# Fitting a helical minibinder to a dioxygenase surface

How does a small protein hold on to a surface where greasy side chains lie among charges and exposed backbone? Covering the greasy parts pays, but every polar group buried along the way gives up its water and needs a new partner. That is the problem posed by this site on an Fe2OG dioxygenase domain-containing protein from Oculatella sp. LEGE 06141.

The target sequence: MTLLQQREYKTKGYLRLYAVFSSLEELRLIEECQQSFVSGVPETFKRIGNDIRLMSRLESLFDFDCQIQCTEAELFVIEPNTYPNSIHREARSTSLVEVGLAVDYSAKTDDGAMEIFPSSHLYPVKKGTVVRLTSGDLIVFHPGLSYRFLPNRSSRSRSMIFLSFA

The starting binder, 83 residues long: GEKPSKDLGQAKQILKNLVARMVKSLVEKGKPFDEDDSIKKVFKLLSYNIFPPSDEELLETAKEIVEEGKKLFEKLKAEEEKN

Co-folded model of the target and the binder:
Amino acid sequence: MTLLQQREYKTKGYLRLYAVFSSLEELRLIEECQQSFVSGVPETFKRIGNDIRLMSRLESLFDFDCQIQCTEAELFVIEPNTYPNSIHREARSTSLVEVGLAVDYSAKTDDGAMEIFPSSHLYPVKKGTVVRLTSGDLIVFHPGLSYRFLPNRSSRSRSMIFLSFA
Amino acid sequence: GEKPSKDLGQAKQILKNLVARMVKSLVEKGKPFDEDDSIKKVFKLLSYNIFPPSDEELLETAKEIVEEGKKLFEKLKAEEEKN
């Protein structure tokens, strides 16, 4: 079970975890976390980064009696009609693993979607893969993985909470 | 050229901090320190984050990290007995 996912993470540099937050109450928690970020109350970020649903998935993936901690959180928003074109990469990361928590995303479109470059933590990669996520889904990825965001041509913002763990 | 994913020295420090947190938790909960299991787990985490060095270098690094954790565990247990 976790051995196949661990192998894929090591070789591809990322994993998608679906519906980690899925109930109405859980999705409301994510929205509250986003709202608190806008108001500048960082304690809510640490709550979501320490949430048992998220932490149990990371512990299962790494097979470690976990003392991994969320060390940094950032809200990333792609406004309507925004055309980001920068490739992101953390060449010398201070984290062991990164997590993107989808907040305002729909798997039905590529608007503002994350495009990752599989195995780009190992060597340069030209061909990306679009990651389609819905609210409450996670992408777990190596800090050295290259990624970018596609244009958002929709009328809705897209947002993701990035969490760094060490 | 190709870029390495992470500096071994940087990964080593991150994992030393992680092991220190694990040791403090074990002492607080009154649980034993399992050196061999800890080496296996640290080796696995290193192997996820470092490409290369060789498995031999990663294993030696894991042993070094866990040895520091073992010394911290022994120190904290001794301090607990005095308090």
């Amino acid at each position: 079970m976790t051995l196949l996912q661990q192998r894929e993470y090591k070789t591809k540099g990322y994993l998608r975890l679906y519906a980690v937050f899925s109930s109405l109450e859980e999705l409301r928690l994510i929205e509250e976390c986003q709202q608190s970020f806008v108001s500048g109350v960082p304690e809510t970020f640490k709550r979501i980064g320490n949430d048992i649903r998220l932490m149990s998935r990371l512990e299962s993936l790494f097979d470690f009696d976990c003392q991994i901690q969320c060390t940094e959180a950032e809200l990333f928003v792609i406004e309507p009609n925004t055309y980001p074109n920068s490739i992101h990469r953390e060449a010398r990361s201070t984290s062991l693993v990164e997590v993107g928590l989808a907040v305002d995303y729909s798997a039905k479109t590529d608007d503002g979607a994350m495009e990752i470059f599989p195995s780009s933590h190992l060597y340069p990669v030209k061909k990306g893969t679009v990651v389609r996520l819905t609210s409450g889904d996670l992408i777990v990825f190596h800090p050295g993985l290259s990624y970018r965001f596609l244009p958002n041509r929709s009328s809705r913002s897209r947002s993701m909470i990035f969490l760094s763990f060490a | 050229g190709e870029k390495p994913s992470k500096d071994l020295g940087q990964a080593k420090q991150i994992l030393k901090n992680l092991v220190a947190r694990m040791v403090k938790s074990l002492v607080e909960k009154g649980k034993p320190f399992d050196e061999d299991d800890s080496i296996k787990k640290v080796f696995k985490l290193l192997s996820y984050n470092i490409f290369p060095p060789s498995d031999e270098e990663l294993l030696e690094t894991a042993k070094e990290i866990v040895e520091e954790g073992k010394k911290l565990f022994e120190k904290l247990k001794a301090e607990e007995e005095k308090n």

None of these binders has been made or tested, so every structure and binding effect below is a prediction. A script picks the replacements, and each mutant is built from, and compared with, the best design so far.

## The hydrophobic center and its neighbors

The first mutant is L45A, in the binder's second helix, where leucine rests against the target's F62 and F64. It is expected to enhance affinity and becomes the best design so far. Alanine still touches F62, while binder K41 gains a hydrogen bond to the backbone of target D63 and binder Y48 reaches target L61. A smaller side chain probably lets the helix settle more comfortably.

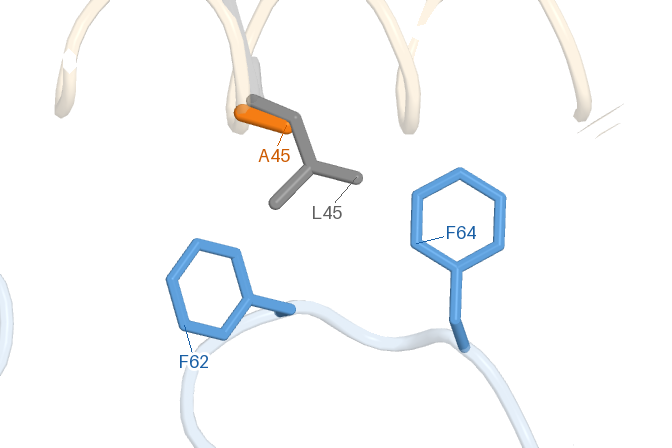
L45A beside target F62 and F64, with the old side chain gray, the new one orange and target residues blue. These views use one predicted model apiece and draw its polar contacts as dashes; the description keeps to bonds found in a majority of the models.

I14L changes a first-helix isoleucine that lies against target T94, S95, L96 and A166. Predicted affinity hardly moves, so isoleucine stays. Leucine loses A166, but binder L15 and L18 regain contacts with target L96 and I68, which may even out the exchange.

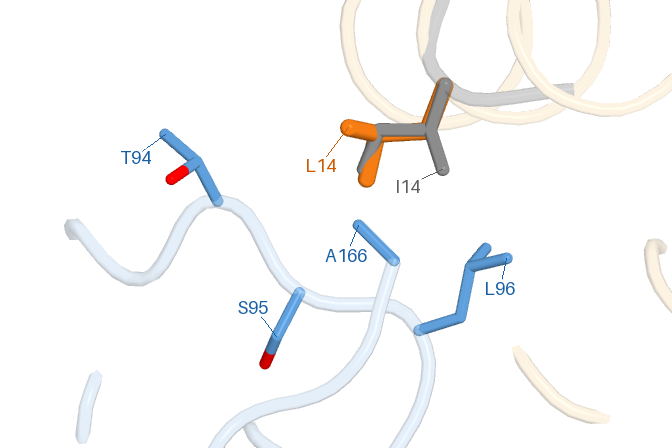
I14L with target T94, S95, L96 and A166.

Next, M22R replaces a first-helix methionine touching target F64 and Q67, and N49Y replaces a second-helix asparagine touching target L96. The pair is expected to enhance affinity, and both are carried forward. R22 keeps methionine's contacts and adds a salt bridge to target D65. Y49 spreads across target F62, L96, H142 and P143 and hydrogen-bonds to the L96 backbone. Each plausibly helps by combining packing with a polar bond, but their shares cannot be separated.

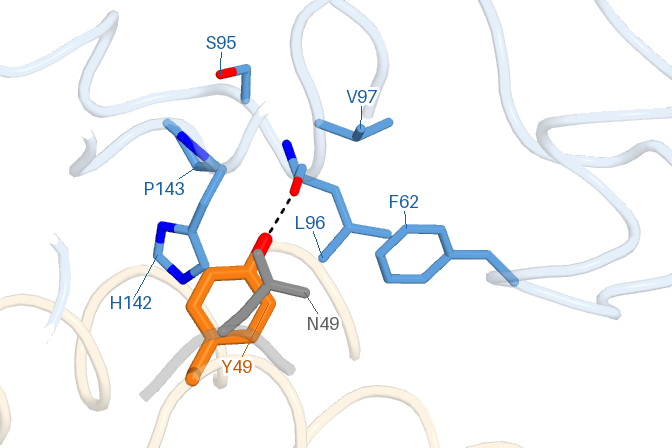
N49Y among target F62, S95, L96, V97, H142 and P143.

## Polar contacts along the helices

R21N shortens a first-helix arginine that hydrogen-bonds to the backbone of target Q67 and A166 and leans on Q69. A large drop in affinity is predicted. Asparagine only grazes Q67, and the binder shifts on the target. It seems too short to reach the backbone groups through which arginine holds this helix in place.

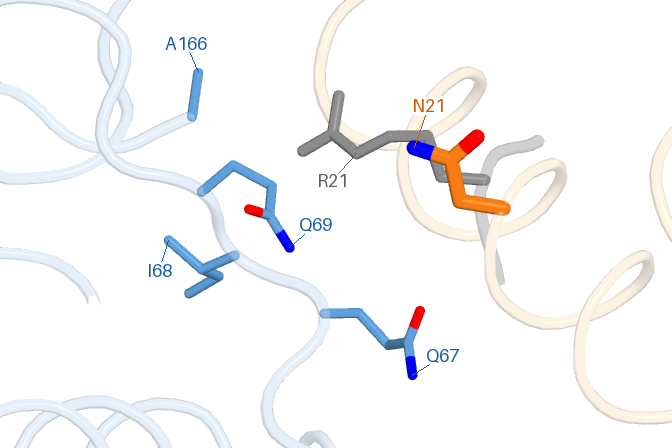
R21N near target Q67, I68, Q69 and A166.

In the second helix, K41Y replaces a lysine that lies on target F64 and meets D63 through both a salt bridge and a backbone hydrogen bond. This is expected to reduce affinity sharply. The mutant has no reliable binding position, so its contacts are unknown, but a rigid, neutral ring is presumably a poor substitute for a flexible cation beside aspartate.

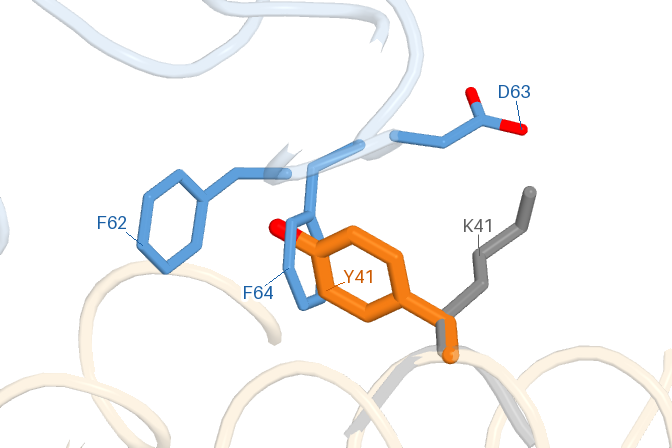
K41Y, overlaid on the earlier design's pose, with target F62, D63 and F64.

## The binder's N-terminal loop

D7F puts an aromatic ring in place of an aspartate that has no lasting contact with the target. Affinity is expected to stay about the same, and the replacement is not kept. F7 settles on target H142, P143 and G144, and binder K3 gains backbone hydrogen bonds, while binder K44 loses its bond to target Q6. Extra contacts from a loop may be offset by the cost of holding it still.

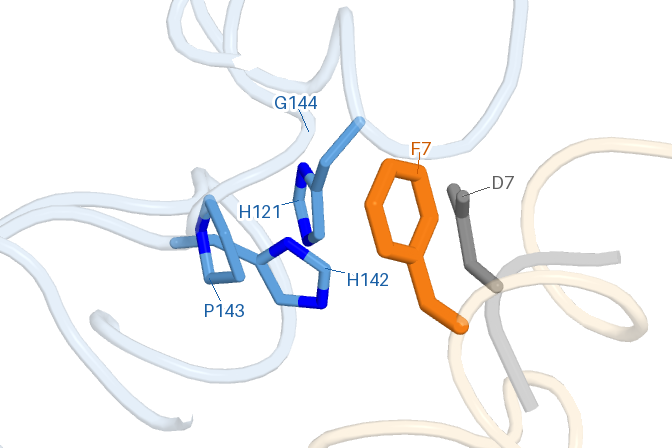
D7F next to target H121, H142, P143 and G144.

## Around the target's F62

Y48F removes the hydroxyl from a second-helix tyrosine that sits against target Y9, K10, L61 and F62 and hydrogen-bonds to the L61 backbone. The prediction is reduced affinity. Phenylalanine keeps the packing but loses that bond, and binder K41 and K44 lose their bonds to the target's backbone too. The hydroxyl may help seat a bulky ring here, which need not mean that other shapes require one.

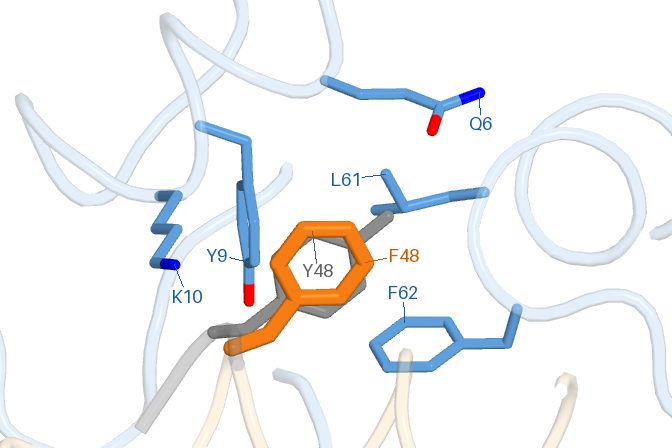
Y48F with target Q6, Y9, K10, L61 and F62.

Another mutant joins S25N, at a first-helix serine that brushes target Q67, with A45Y, at the alanine now touching target F62 and F64. Together they are expected to reduce affinity greatly, and no dependable complex emerges. Crowding by tyrosine would fit the earlier benefit of shrinking position 45, although S25N may contribute.

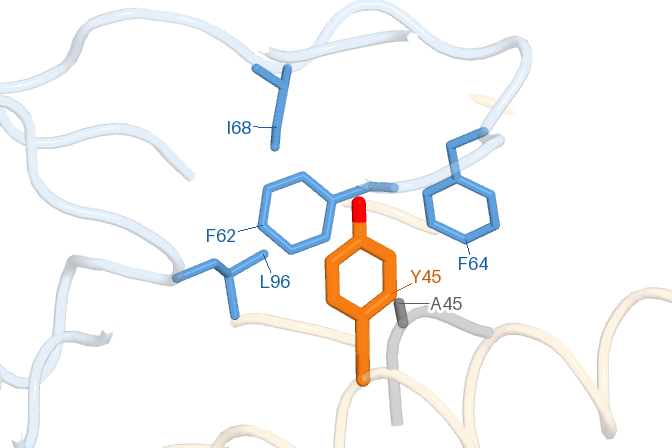
A45Y amid target F62, F64, I68 and L96.

Y48L and Y49R replace the binder's adjacent tyrosines. Y48 covers target Y9, K10, L61 and F62, while Y49 covers F62, L96, H142 and P143, and both form hydrogen bonds to the target's backbone. A large gain in affinity is expected, making this the best design so far.

L48 keeps the same packing partners without bonding to L61, so a hydroxyl is not essential here. R49 lies along target L96 and P143, hydrogen-bonds to the S95 backbone and uses its own backbone to bond with H142. The binder's loop also engages, with P4 on target P143 and G144 and S5 bonded to the H121 backbone. Two flexible side chains may fit better than two rings, though neither replacement can be credited alone.

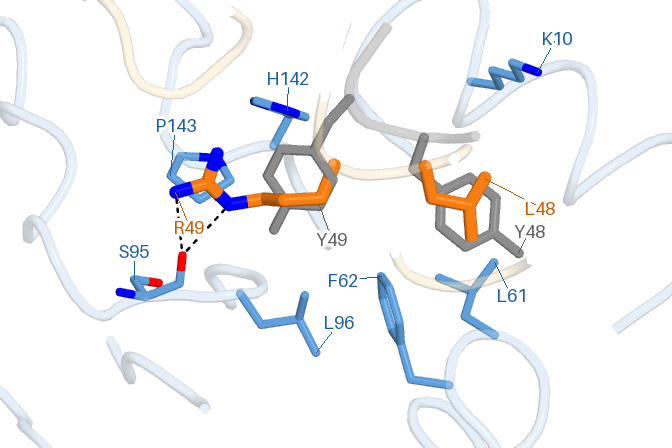
Y48L and Y49R with target K10, L61, F62, S95, L96, H142 and P143.

L48A then trims the leucine lying on target Y9, K10, L61 and F62. Predicted affinity falls steeply. Alanine reaches only F62, probably leaving a hollow where leucine shields the target's nonpolar surface. The small side chain that suits position 45 does not suit this spot one helical turn away.

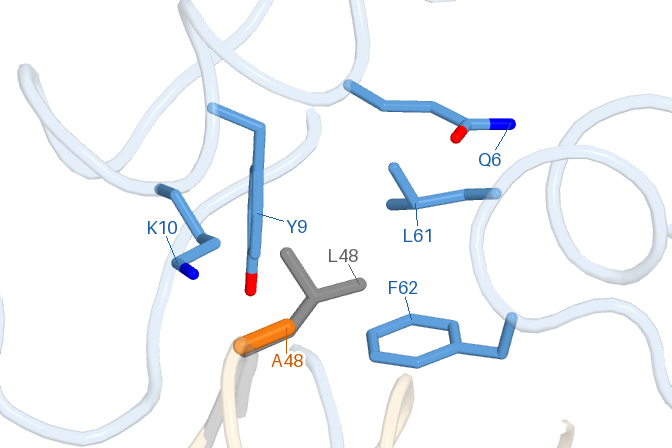
L48A facing target Q6, Y9, K10, L61 and F62.

## The first helix against F64 and Q67

L18V alters a binder leucine nestled against target F64, Q67 and I68, and it comes with R21W, at the arginine bonded to the backbone of target Q67 and A166. This mutant is expected to bind far more weakly, and its placement is uncertain. Tryptophan is unlikely to reproduce arginine's hydrogen bonds, and valine has less reach than leucine, so either could be responsible.

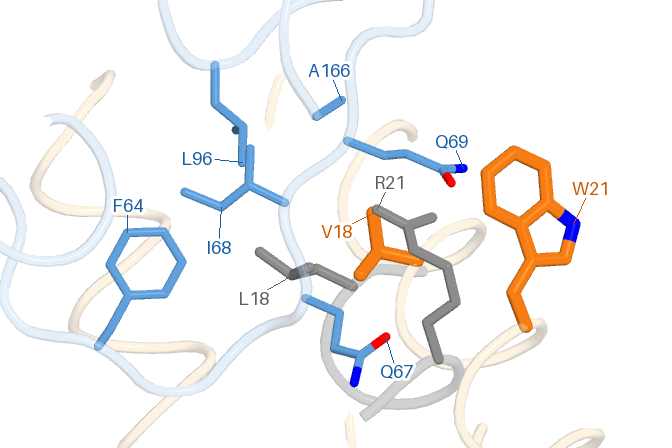
L18V and R21W with target F64, Q67, I68, Q69, L96 and A166.

L18W, on its own, enlarges that same leucine beside target F64, Q67 and I68. The expected result is a large reduction in affinity. Tryptophan keeps those partners and adds target C66, yet binder P4 and S5 lose their hold. The bulky ring may disturb how the whole binder sits, at a cost that its local packing does not repay.

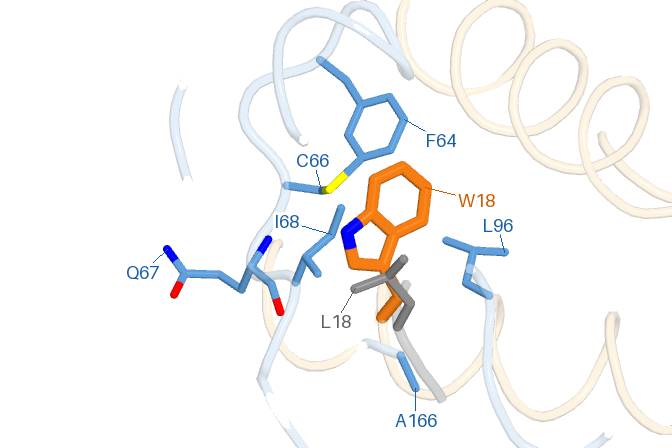
L18W among target F64, C66, Q67, I68, L96 and A166.

## The flanks of the interface

V42R replaces a second-helix valine on target F64, while F51Y modifies a loop phenylalanine against target K10, H121 and L122. The combination is expected to reduce affinity severely, and it yields no trustworthy binding arrangement. Forcing a long, charged side chain against F64 is a plausible cause, but the added hydroxyl at position 51 cannot be ruled out.

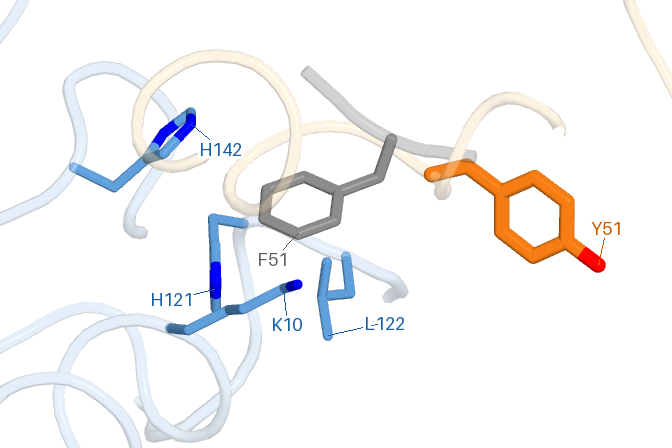
F51Y, superimposed on the earlier design's pose, with target K10, H121, L122 and H142.

L15V shortens a first-helix leucine that only skims target F64 and L96. Little change in affinity is predicted, and leucine remains. Valine still brushes F64, and binder A45 loses contact with target F62. Position 15 seems peripheral enough to accept either side chain.

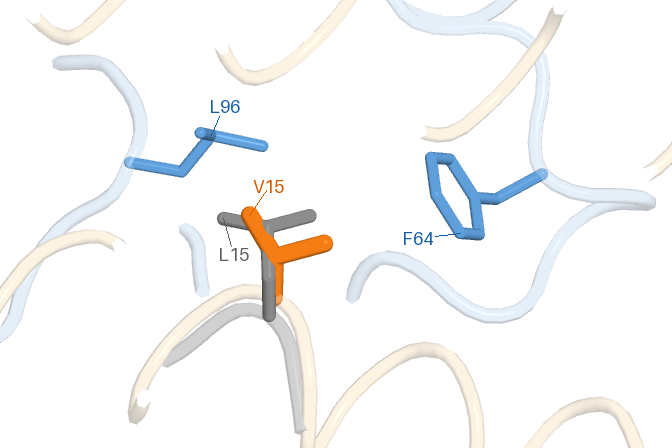
L15V near target F64 and L96.

Also on the first helix, I14H replaces the isoleucine on target T94 and S95, and R21T replaces the arginine bonded to the backbone of target Q67 and A166. Affinity is expected to be much lower, with no convincing pose for the binder. Threonine, like asparagine, probably cannot span the gap to the target's backbone. Histidine's own effect remains unknown.

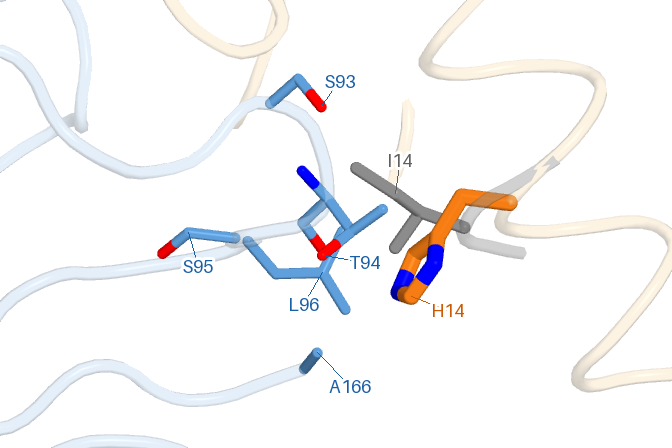
I14H with target S93, T94, S95, L96 and A166.

P4L and F51E change two binder loops, where proline rests on target P143 and G144 and phenylalanine on K10, H121 and L122. This pairing is expected to reduce affinity. L4 finds no stable partner, E51 keeps only L122, and binder S5 loses its bond to target H121. Proline's stiffness and phenylalanine's broad face may both be missed, and glutamate forms no salt bridge with K10 to compensate.

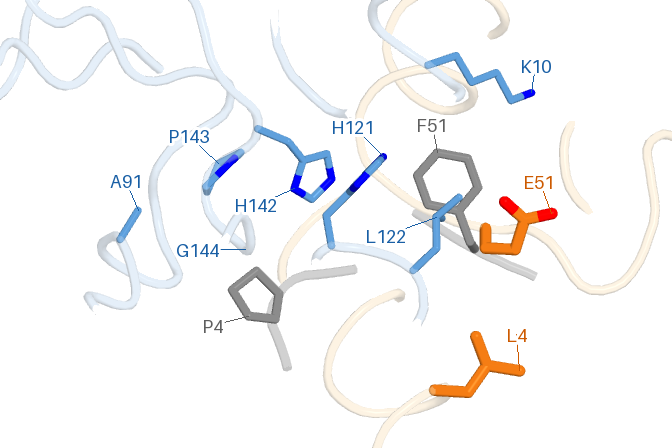
F51E and P4L with target K10, A91, H121, L122, H142, P143 and G144.

In the second helix, A45L restores leucine where alanine touches target F62 and F64, and S47D replaces a serine that just reaches target K10. A large loss of affinity is predicted. D47 does form a salt bridge with K10, and L45 touches both phenylalanines, but binder P4 and S5 come away from the target. Renewed crowding at position 45 would agree with the first mutant, although the aspartate could share the blame.

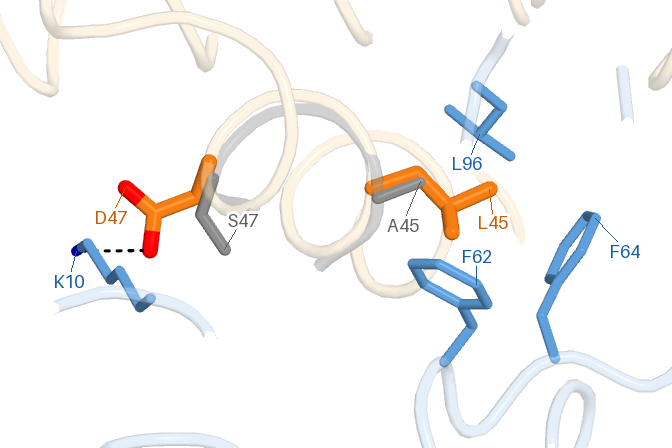
A45L and S47D with target K10, F62, F64 and L96.

## What the target wants from a binder

The best design overall carries M22R, L45A, Y48L and N49R relative to the start. It is expected to bind far more strongly, and its interface is modelled with confidence.

Its sequence: GEKPSKDLGQAKQILKNLVARRVKSLVEKGKPFDEDDSIKKVFKALSLRIFPPSDEELLETAKEIVEEGKKLFEKLKAEEEKN

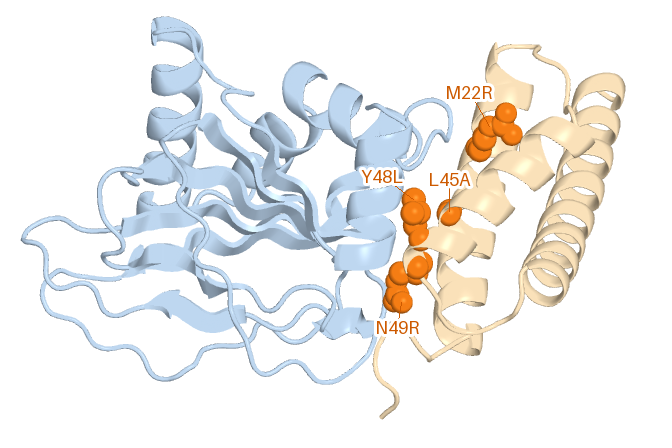
The final complex, with the target pale blue, the binder pale orange and side chains that differ from the start as orange spheres.

The predictions favor a carefully sized hydrophobic center around the target's F62 and F64. On the binder, that means small alanine at 45, leucine rather than tryptophan at 18, and enough bulk at 48 to cover target Y9, K10 and L61, as leucine does. Binder positions 14 and 15 tolerate the similar aliphatic side chains tried there.

Around this center, they favor long, positively charged side chains that both pack and make polar bonds. Binder R21 reaches the backbone of target Q67 and A166, and K41 pairs with target D63. R22 meets target D65 and R49 the S95 backbone, though each arrives with a second replacement, so the evidence is less direct. The same caution applies to keeping binder P4, V42 and F51.

The changes to avoid, on these predictions, are replacing R21 or K41, enlarging positions 18 or 45, and shrinking 48 to alanine. An added contact or salt bridge is no guarantee of higher predicted affinity, especially when the binder lets go somewhere else.